# Fitting a nanobody to a Fis-family transcriptional regulator

The site poses a problem of mixed chemistry: nonpolar side chains on helices and strands lie among charged residues and exposed backbone. A binder has to cover the greasy parts while accommodating the polar groups beside them. The target is a two-component, sigma54-specific transcriptional regulator of the Fis family from Prolixibacteraceae, possibly just one domain of it. All structures and binding effects here, however plausible, are computed and have not been measured.

Target sequence: MKVLVIDDEINFTEEIEEFLLNQGYISFTANNVHKGRAILKSQDIDLLILDVRLKGISGLDILKEVKQSYPKLEVIIVSAHGDMETVITALRNGAIDYLKKPFRHTDIQIAIQRTRKFLDLQRVIKNMEEKTSLISKTCKKRSSAISLAKVNKSRIFWNWP

Starting nanobody: QVQLQESGGGLVQPGGSLRLSCAASGRISIILAGSWFRQAPGKEREFVATAIGILQYTFYADSVQGRFTVSRDNAKNTVYLQMNSLKPEDTAVYYCAILVRLGSGKLYDYWGQGTQVTVSS

Predicted complex (target, then binder):
Amino acid sequence: MKVLVIDDEINFTEEIEEFLLNQGYISFTANNVHKGRAILKSQDIDLLILDVRLKGISGLDILKEVKQSYPKLEVIIVSAHGDMETVITALRNGAIDYLKKPFRHTDIQIAIQRTRKFLDLQRVIKNMEEKTSLISKTCKKRSSAISLAKVNKSRIFWNWP
Amino acid sequence: QVQLQESGGGLVQPGGSLRLSCAASGRISIILAGSWFRQAPGKEREFVATAIGILQYTFYADSVQGRFTVSRDNAKNTVYLQMNSLKPEDTAVYYCAILVRLGSGKLYDYWGQGTQVTVSS
Repeated sequence: MKVLVIDDEINFTEEIEEFLLNQGYISFTANNVHKGRAILKSQDIDLLILDVRLKGISGLDILKEVKQSYPKLEVIIVSAHGDMETVITALRNGAIDYLKKPFRHTDIQIAIQRTRKFLDLQRVIKNMEEKTSLISKTCKKRSSAISLAKVNKSRIFWNWP
Repeated sequence: QVQLQESGGGLVQPGGSLRLSCAASGRISIILAGSWFRQAPGKEREFVATAIGILQYTFYADSVQGRFTVSRDNAKNTVYLQMNSLKPEDTAVYYCAILVRLGSGKLYDYWGQGTQVTVSS
């Protein structure tokens, strides 16, 4: 499974790349939109992790662009700012999930496990169910400590056709 | 294709509690957001609460913050609203709304028919 991270914060992309490699993913990073587009064109990326705030352009605008060009590409939006309007806009533009910074690396893994590509790969591996069940520990309930900002009262978000 | 069944409304005294449920049926790939709205007689429909994404980021209207809790059970395709410390001004018809991705990959909004909550001594 090939994962691209587009974020202008080098420390963030390095941390996420290390985590993804340790989990057995093929990881690519881009610290700007130009490099991100080049990787998308040259590689068959399965999952894009995309920061909302990039120099010179909104990650939400990039989300629209990549979903138009790569309709099957799954996108998770990340941002330090997670008001309700931003989250709903990301989902409306085709993001499969949204993660508010700061988040734990295990939160990324949870979001990846809900992707269609991950679930399809799990079905292929299921002929090794005995080994998979031995790797799978007791179900651990995970609580996210991510606290969201106060709700904005905008009718526009829920006034859908 | 998708149907919502709301339940759990009723008559309750001030200070009491109710739990609303909204069960979605049909071919659903994923619920991306589960939300509650309410409308009192003579008033506009207003936002109450929502739970968004796999990590269930929650947002609440100021009038219910700290008293209401929204949640989802994605395995059951069900959205909940736990309402505690109910007040007469919470009296309204409560509507469930969901944002879903179907098997086709398309996004749709669905609304429930509403359930009456009455807070009265």

Numbering runs sequentially along each chain, without an antibody scheme. Mutations are always in the nanobody, and each variant is built on and compared with the current lead, at first the starting design.

## Y57L

Problem: What happens when CDR2 trades a tyrosine for leucine?

Solution: Y57L leaves predicted affinity about the same. The tyrosine lies against target Y98, L99 and K100 and hydrogen-bonds to the K100 backbone. In a shifted pose, leucine keeps only the packing against K100, so the ring and its hydrogen bond appear dispensable here. The lead keeps Y57.

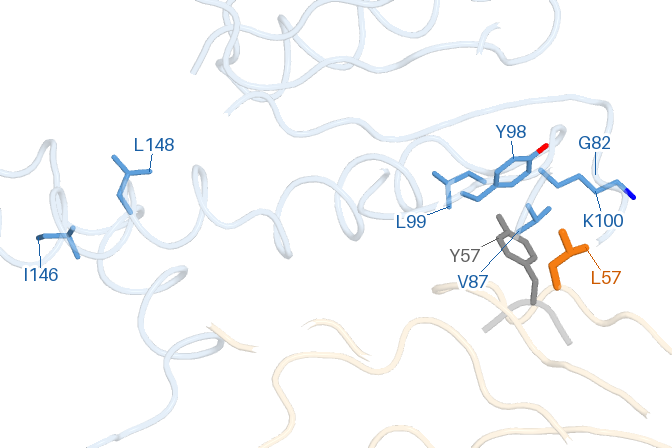
Y57L near target Y98, L99 and K100, with the old side chain gray, the new one orange and target residues blue. In every panel, a dashed line is a polar contact in that particular model; the text counts only contacts that most of the models share.

## F59L

Problem: Can leucine stand in for this CDR2 phenylalanine?

Solution: F59L comes out far behind in the prediction. The phenylalanine rests on target D83 and M84, whereas the variant cannot be placed reliably at all. Leucine is also nonpolar, so the ring's size or flatness may be what matters.

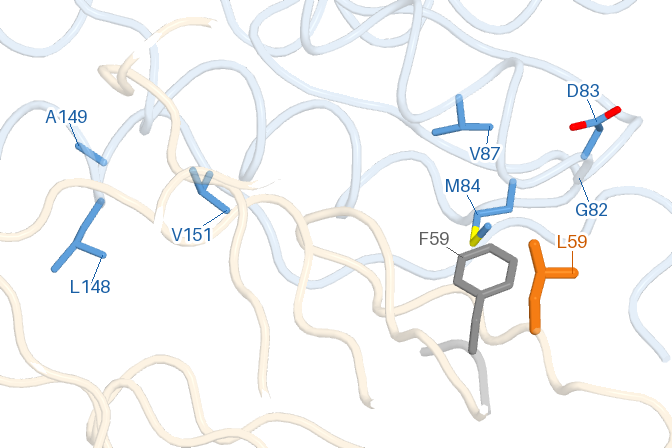
F59L with target G82, D83, M84 and V87.

## L107I

Problem: Does moving a side-chain branch in CDR3 matter?

Solution: Predicted affinity is essentially unchanged by L107I. Leucine only grazes target L91 and R92. After a shift, isoleucine meets target G94 and binder L99 reaches target R92, with no evident net benefit. The mutation is not kept.

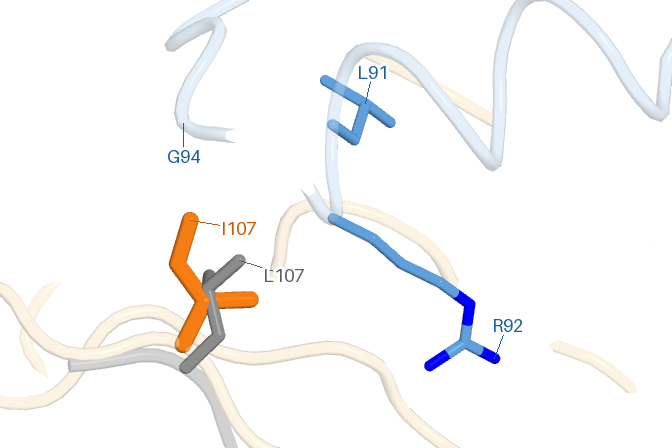
L107I with target L91, R92 and G94.

## I54L, L55F and L99V

Problem: How do nonpolar swaps in CDR2 and CDR3 fare together?

Solution: The combination is expected to reduce affinity. L54 keeps the backbone hydrogen bond to target D97 and adds one to R114, but loses I110. F55 leaves target D107 and spreads onto I110, A111 and R114. V99 gives up target L91 and just brushes I88.

Other contacts form around target I88 and L91 as the pose moves, but binder Y57 and R101 lose their hydrogen bonds to the target backbone. No single mutation can be blamed.

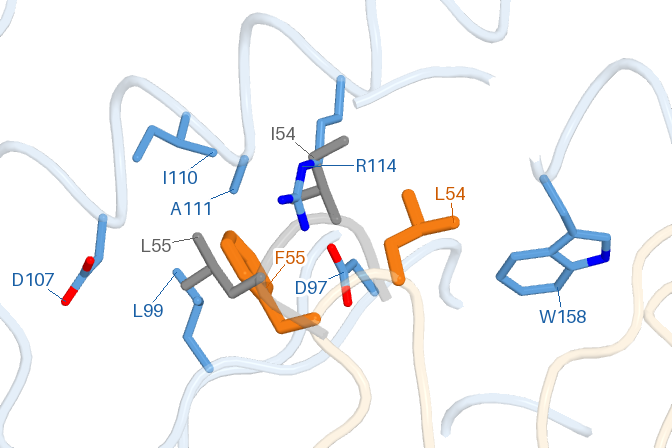
I54L and L55F with target D97, L99, D107, I110, A111 and R114.

## G53H and Y57Q

Problem: What do histidine and glutamine bring to CDR2?

Solution: The pair is predicted to weaken binding greatly. In the lead, G53 lightly touches target D97 and Y57 covers target residues 98 to 100. The variant has no dependable pose, and this result alone cannot separate the mutations.

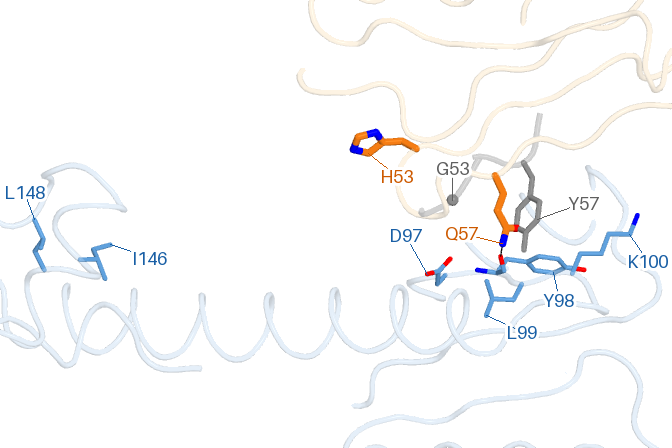
G53H and Y57Q with target D97, Y98, L99 and K100.

## G53H

Problem: What does the CDR2 histidine do on its own?

Solution: Predicted affinity decreases sharply with G53H, and again no convincing pose emerges. This mutation alone could therefore explain the previous result. Glycine may leave essential room beside target D97, or allow a backbone bend that other residues resist.

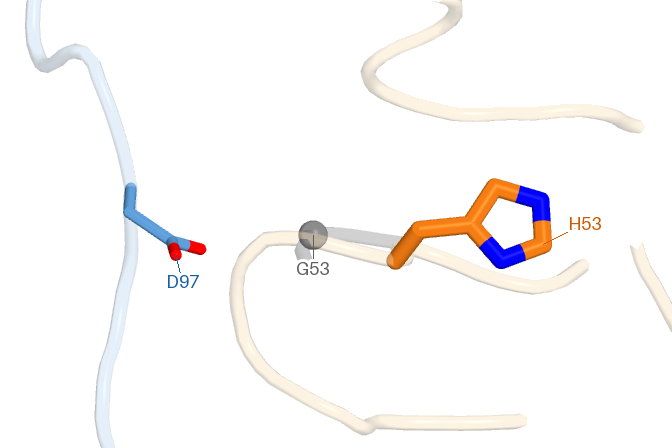
G53H beside target D97.

## L99S

Problem: How does a small polar residue suit this CDR3 position?

Solution: L99S comes out behind in the prediction. Binder L99 sits against target L91, while serine only skims I88 and R92. The nanobody shifts and gains other contacts with those residues, but I54 loses its packing and backbone hydrogen bond to target D97. As with the earlier valine, a shorter side chain may support the pose less well.

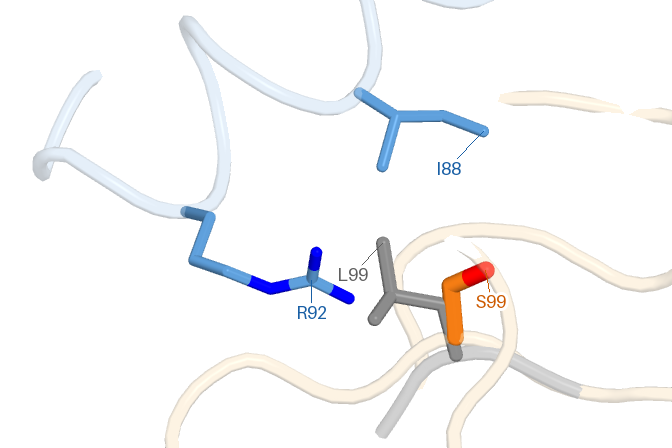
L99S with target I88 and R92.

## F59V, L99Y and D109Y

Problem: What follows from valine in CDR2 and a pair of tyrosines in CDR3?

Solution: These mutations are expected to reduce affinity substantially, and the pose becomes uncertain. They replace the ring on target M84, the leucine on target L91 and the aspartate that forms a salt bridge with target R92. Given F59L, losing the ring may be enough.

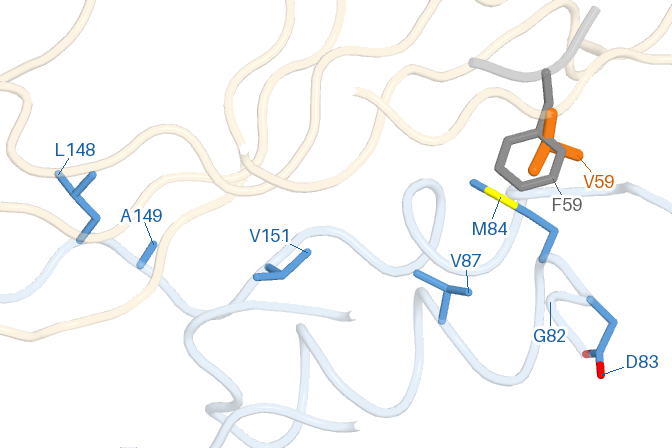
F59V with target G82, D83, M84 and V87.

## F59L, L99K and D109G

Problem: How do leucine, lysine and glycine fare at the same positions?

Solution: This variant falls far behind in the prediction, with no trustworthy placement. Lysine brings positive charge near target L91, and glycine cannot pair with target R92. However, F59L has a similar effect alone, so little can be concluded about either.

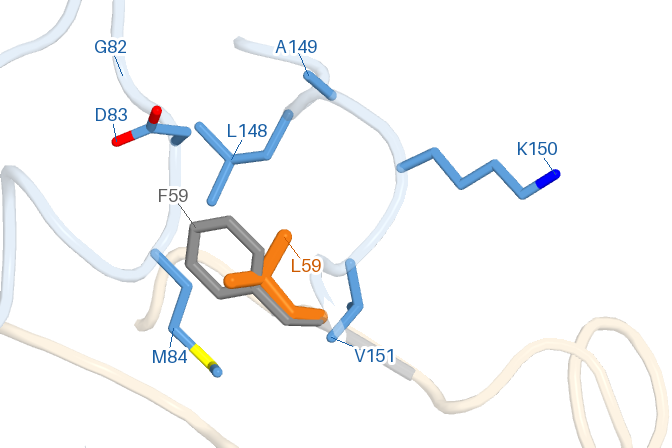
F59L with target G82, D83 and M84.

## I52W, G53D and I54L

Problem: What if consecutive CDR2 residues change at once?

Solution: Predicted affinity decreases steeply, and no reliable complex results. Tryptophan may crowd target V87 and I88, where I52 rests. Aspartate removes the glycine and could repel target D97, which I54 also contacts. These possibilities remain entangled.

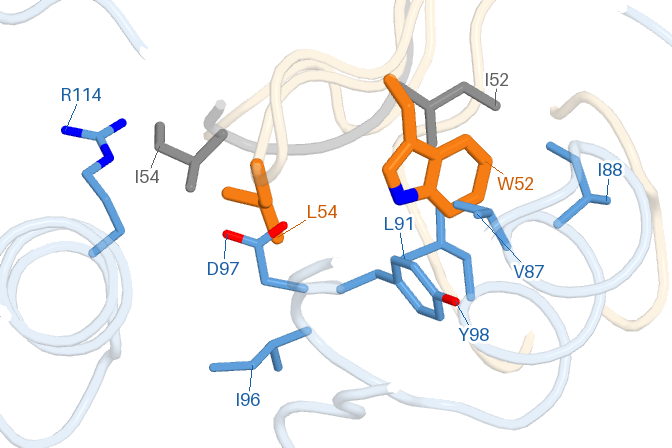
I52W and I54L with target V87, I88, D97 and R114.

## I52V and R101Y

Problem: What comes of valine in CDR2 with tyrosine in CDR3?

Solution: The pair is predicted to strengthen binding and becomes the current lead. V52 keeps target V87 and exchanges I88 for L91. R101's hydrogen bond to the target A95 backbone gives way to Y101 lying against I96. In the shifted pose, binder L32 also meets target I96, and F59 reaches target V87. Fuller nonpolar coverage is a plausible cause, though neither mutation is tested alone.

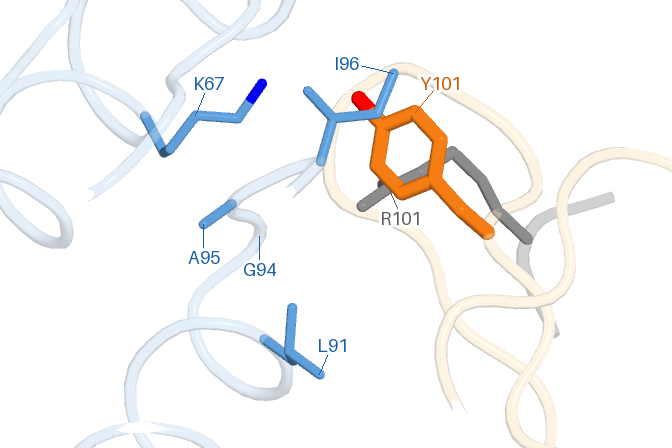
R101Y with target L91, G94, A95 and I96.

## Q56G

Problem: Does CDR2 notice the loss of its glutamine side chain?

Solution: Q56G draws roughly level in the prediction. The pose shifts, but neither residue makes a lasting target contact, which fits the neutral result. The lead keeps Q56.

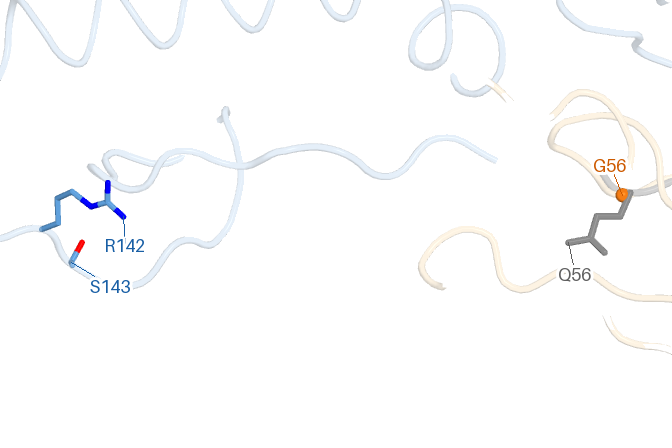
Q56G with target R142 and S143.

## A33K and A97Y

Problem: What do larger residues do in place of alanines in CDR1 and CDR3?

Solution: Together they are expected to reduce affinity severely. Neither position holds a steady target contact before or after, yet the nanobody adopts a different pose. Direct contacts do not explain this, although the extra bulk may disturb the nanobody's own loops.

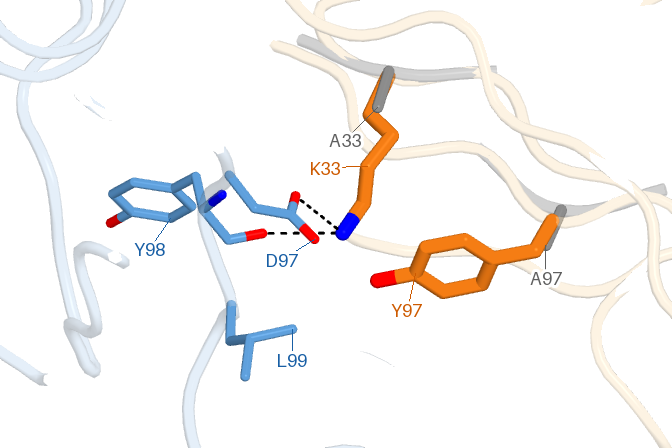
A33K and A97Y with target D97, Y98 and L99.

## I54D

Problem: How does a negative charge suit this CDR2 position?

Solution: I54D is predicted to weaken binding considerably. Isoleucine nestles among target D97, I110, A111 and R114. Aspartate keeps the backbone hydrogen bond to D97 and gains a salt bridge with R114, but loses the packing against D97, I110 and A111. The new charge pair apparently cannot repay the lost nonpolar contact, and the nearby acidic D97 may add repulsion.

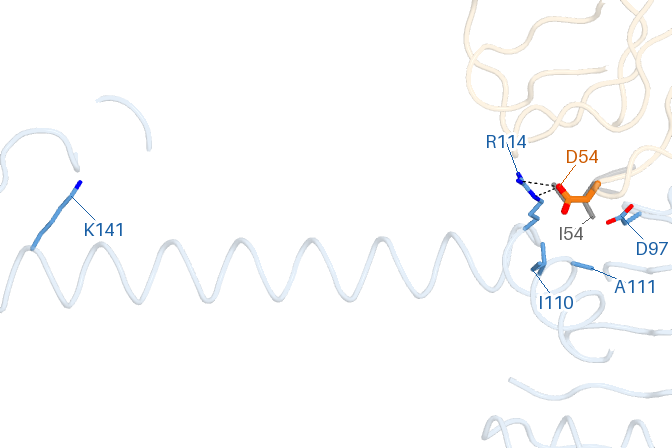
I54D with target D97, I110, A111 and R114.

## F59M

Problem: Can methionine take the place of the CDR2 ring?

Solution: F59M comes out far behind in the prediction, although both residues touch target G82, D83, M84 and V87. The pose shifts, and while binder L55 gains target I110, binder L32, I54 and Y57 lose target I96, A111 and L99, respectively. Together with F59L, this suggests that a rigid, flat ring seats the nanobody better than an aliphatic chain.

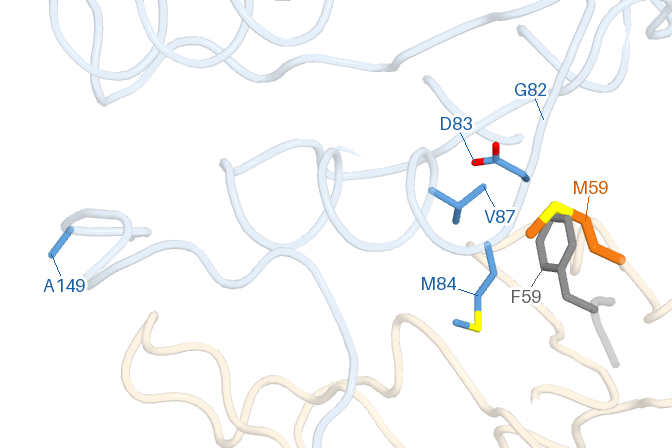
F59M with target G82, D83, M84 and V87.

## A33T, Y101F and S104G

Problem: What do modest changes across CDR1 and CDR3 add up to?

Solution: Predicted affinity increases, and this variant becomes the current lead. F101 keeps target I96 and adds G94 and F118. Binder I30 also reaches F118 as the pose shifts, while V52 loses target L91. Positions 33 and 104 previously had no steady contact, but T33 now grazes target I88 and L91, and G104 brushes target Q122. A ring without a hydroxyl may suit the greasy I96 and F118 patch, but the credit belongs to the set.

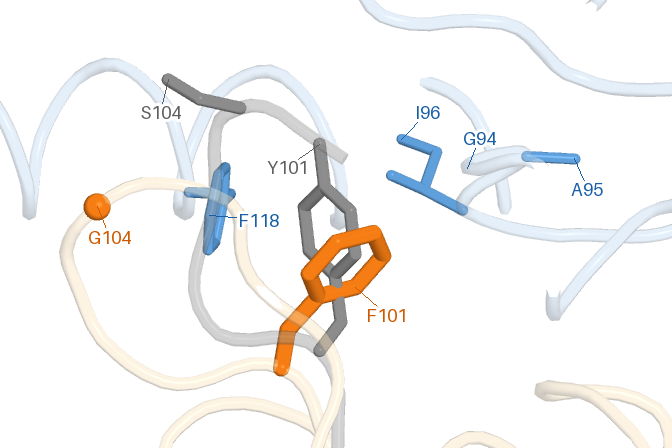
Y101F and S104G with target G94, A95, I96 and F118.

## Y108E

Problem: What happens when a CDR3 tyrosine becomes glutamate?

Solution: Y108E is expected to enhance affinity and is carried forward. Neither residue touches the target consistently, and the shifted pose even costs binder F101 its contact with target G94. The contacts leave this gain unexplained.

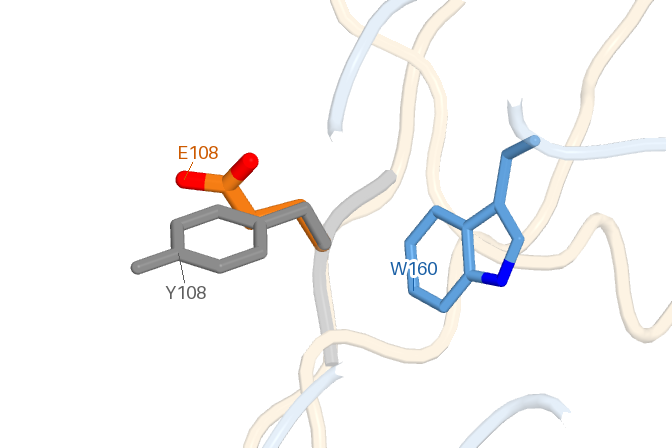
Y108E with target W160.

## L32M

Problem: Are leucine and methionine interchangeable at this CDR1 position?

Solution: Predicted affinity decreases greatly with L32M, so the lead keeps L32. Both side chains lie against target L91 and I96. The pose moves, bringing binder T50 to target M84 but taking I30 off target I96 and I54 off target A111. Branched leucine may brace the interface better than flexible methionine.

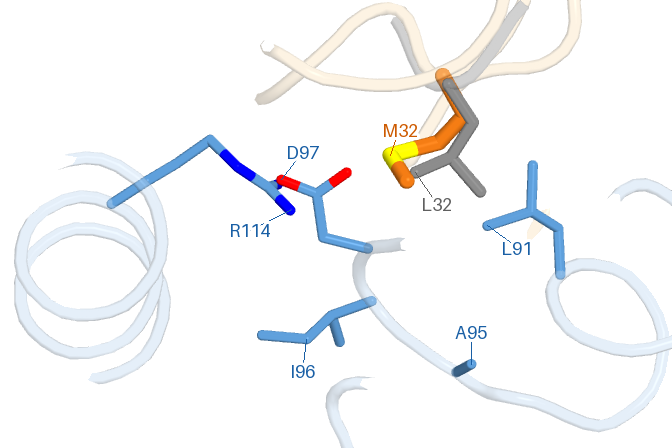
L32M with target L91, A95 and I96.

## What this target wants from a binder

The best design overall carries A33T, I52V, R101F, S104G and Y108E. It comes out far ahead of the start in the prediction, and its interface is modelled with confidence.

Final nanobody: QVQLQESGGGLVQPGGSLRLSCAASGRISIILTGSWFRQAPGKEREFVATAVGILQYTFYADSVQGRFTVSRDNAKNTVYLQMNSLKPEDTAVYYCAILVFLGGGKLEDYWGQGTQVTVSS

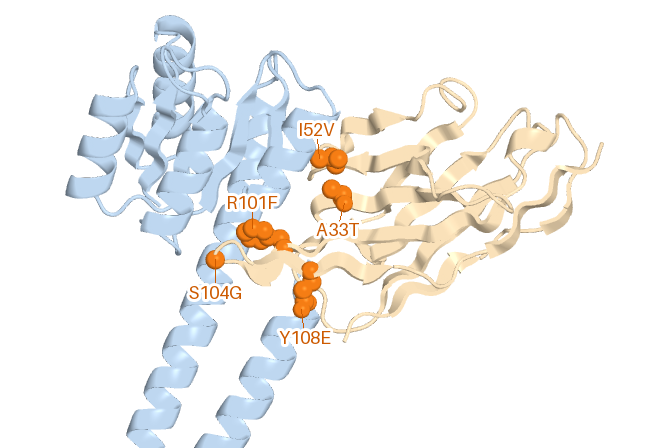
The final complex, with the target pale blue, the binder pale orange and side chains that differ from the start as orange spheres.

The predictions favor nonpolar side chains of particular shapes. The clearest cases are binder F59 over target G82, D83, M84 and V87; binder L32 against target L91 and I96; and binder I54 beside target I110 and A111, with its backbone bonded to D97. Glycine is favored at binder position 53, and leucine over serine at binder position 99.

Binder V52 on target V87 and binder F101 on target E74, I96 and F118 belong to favorable combinations, while E108 helps for unclear reasons. The binder D109 salt bridge with target R92 persists but is never tested alone. Binder positions 56, 57 and 107 tolerate the single substitutions tried.

The predictions argue against aliphatic replacements for binder F59, methionine at 32, histidine at 53, aspartate at 54, and bulky residues at 33 and 97 together. On this surface, neither an added salt bridge nor an unchanged set of neighbours guarantees that predicted affinity holds.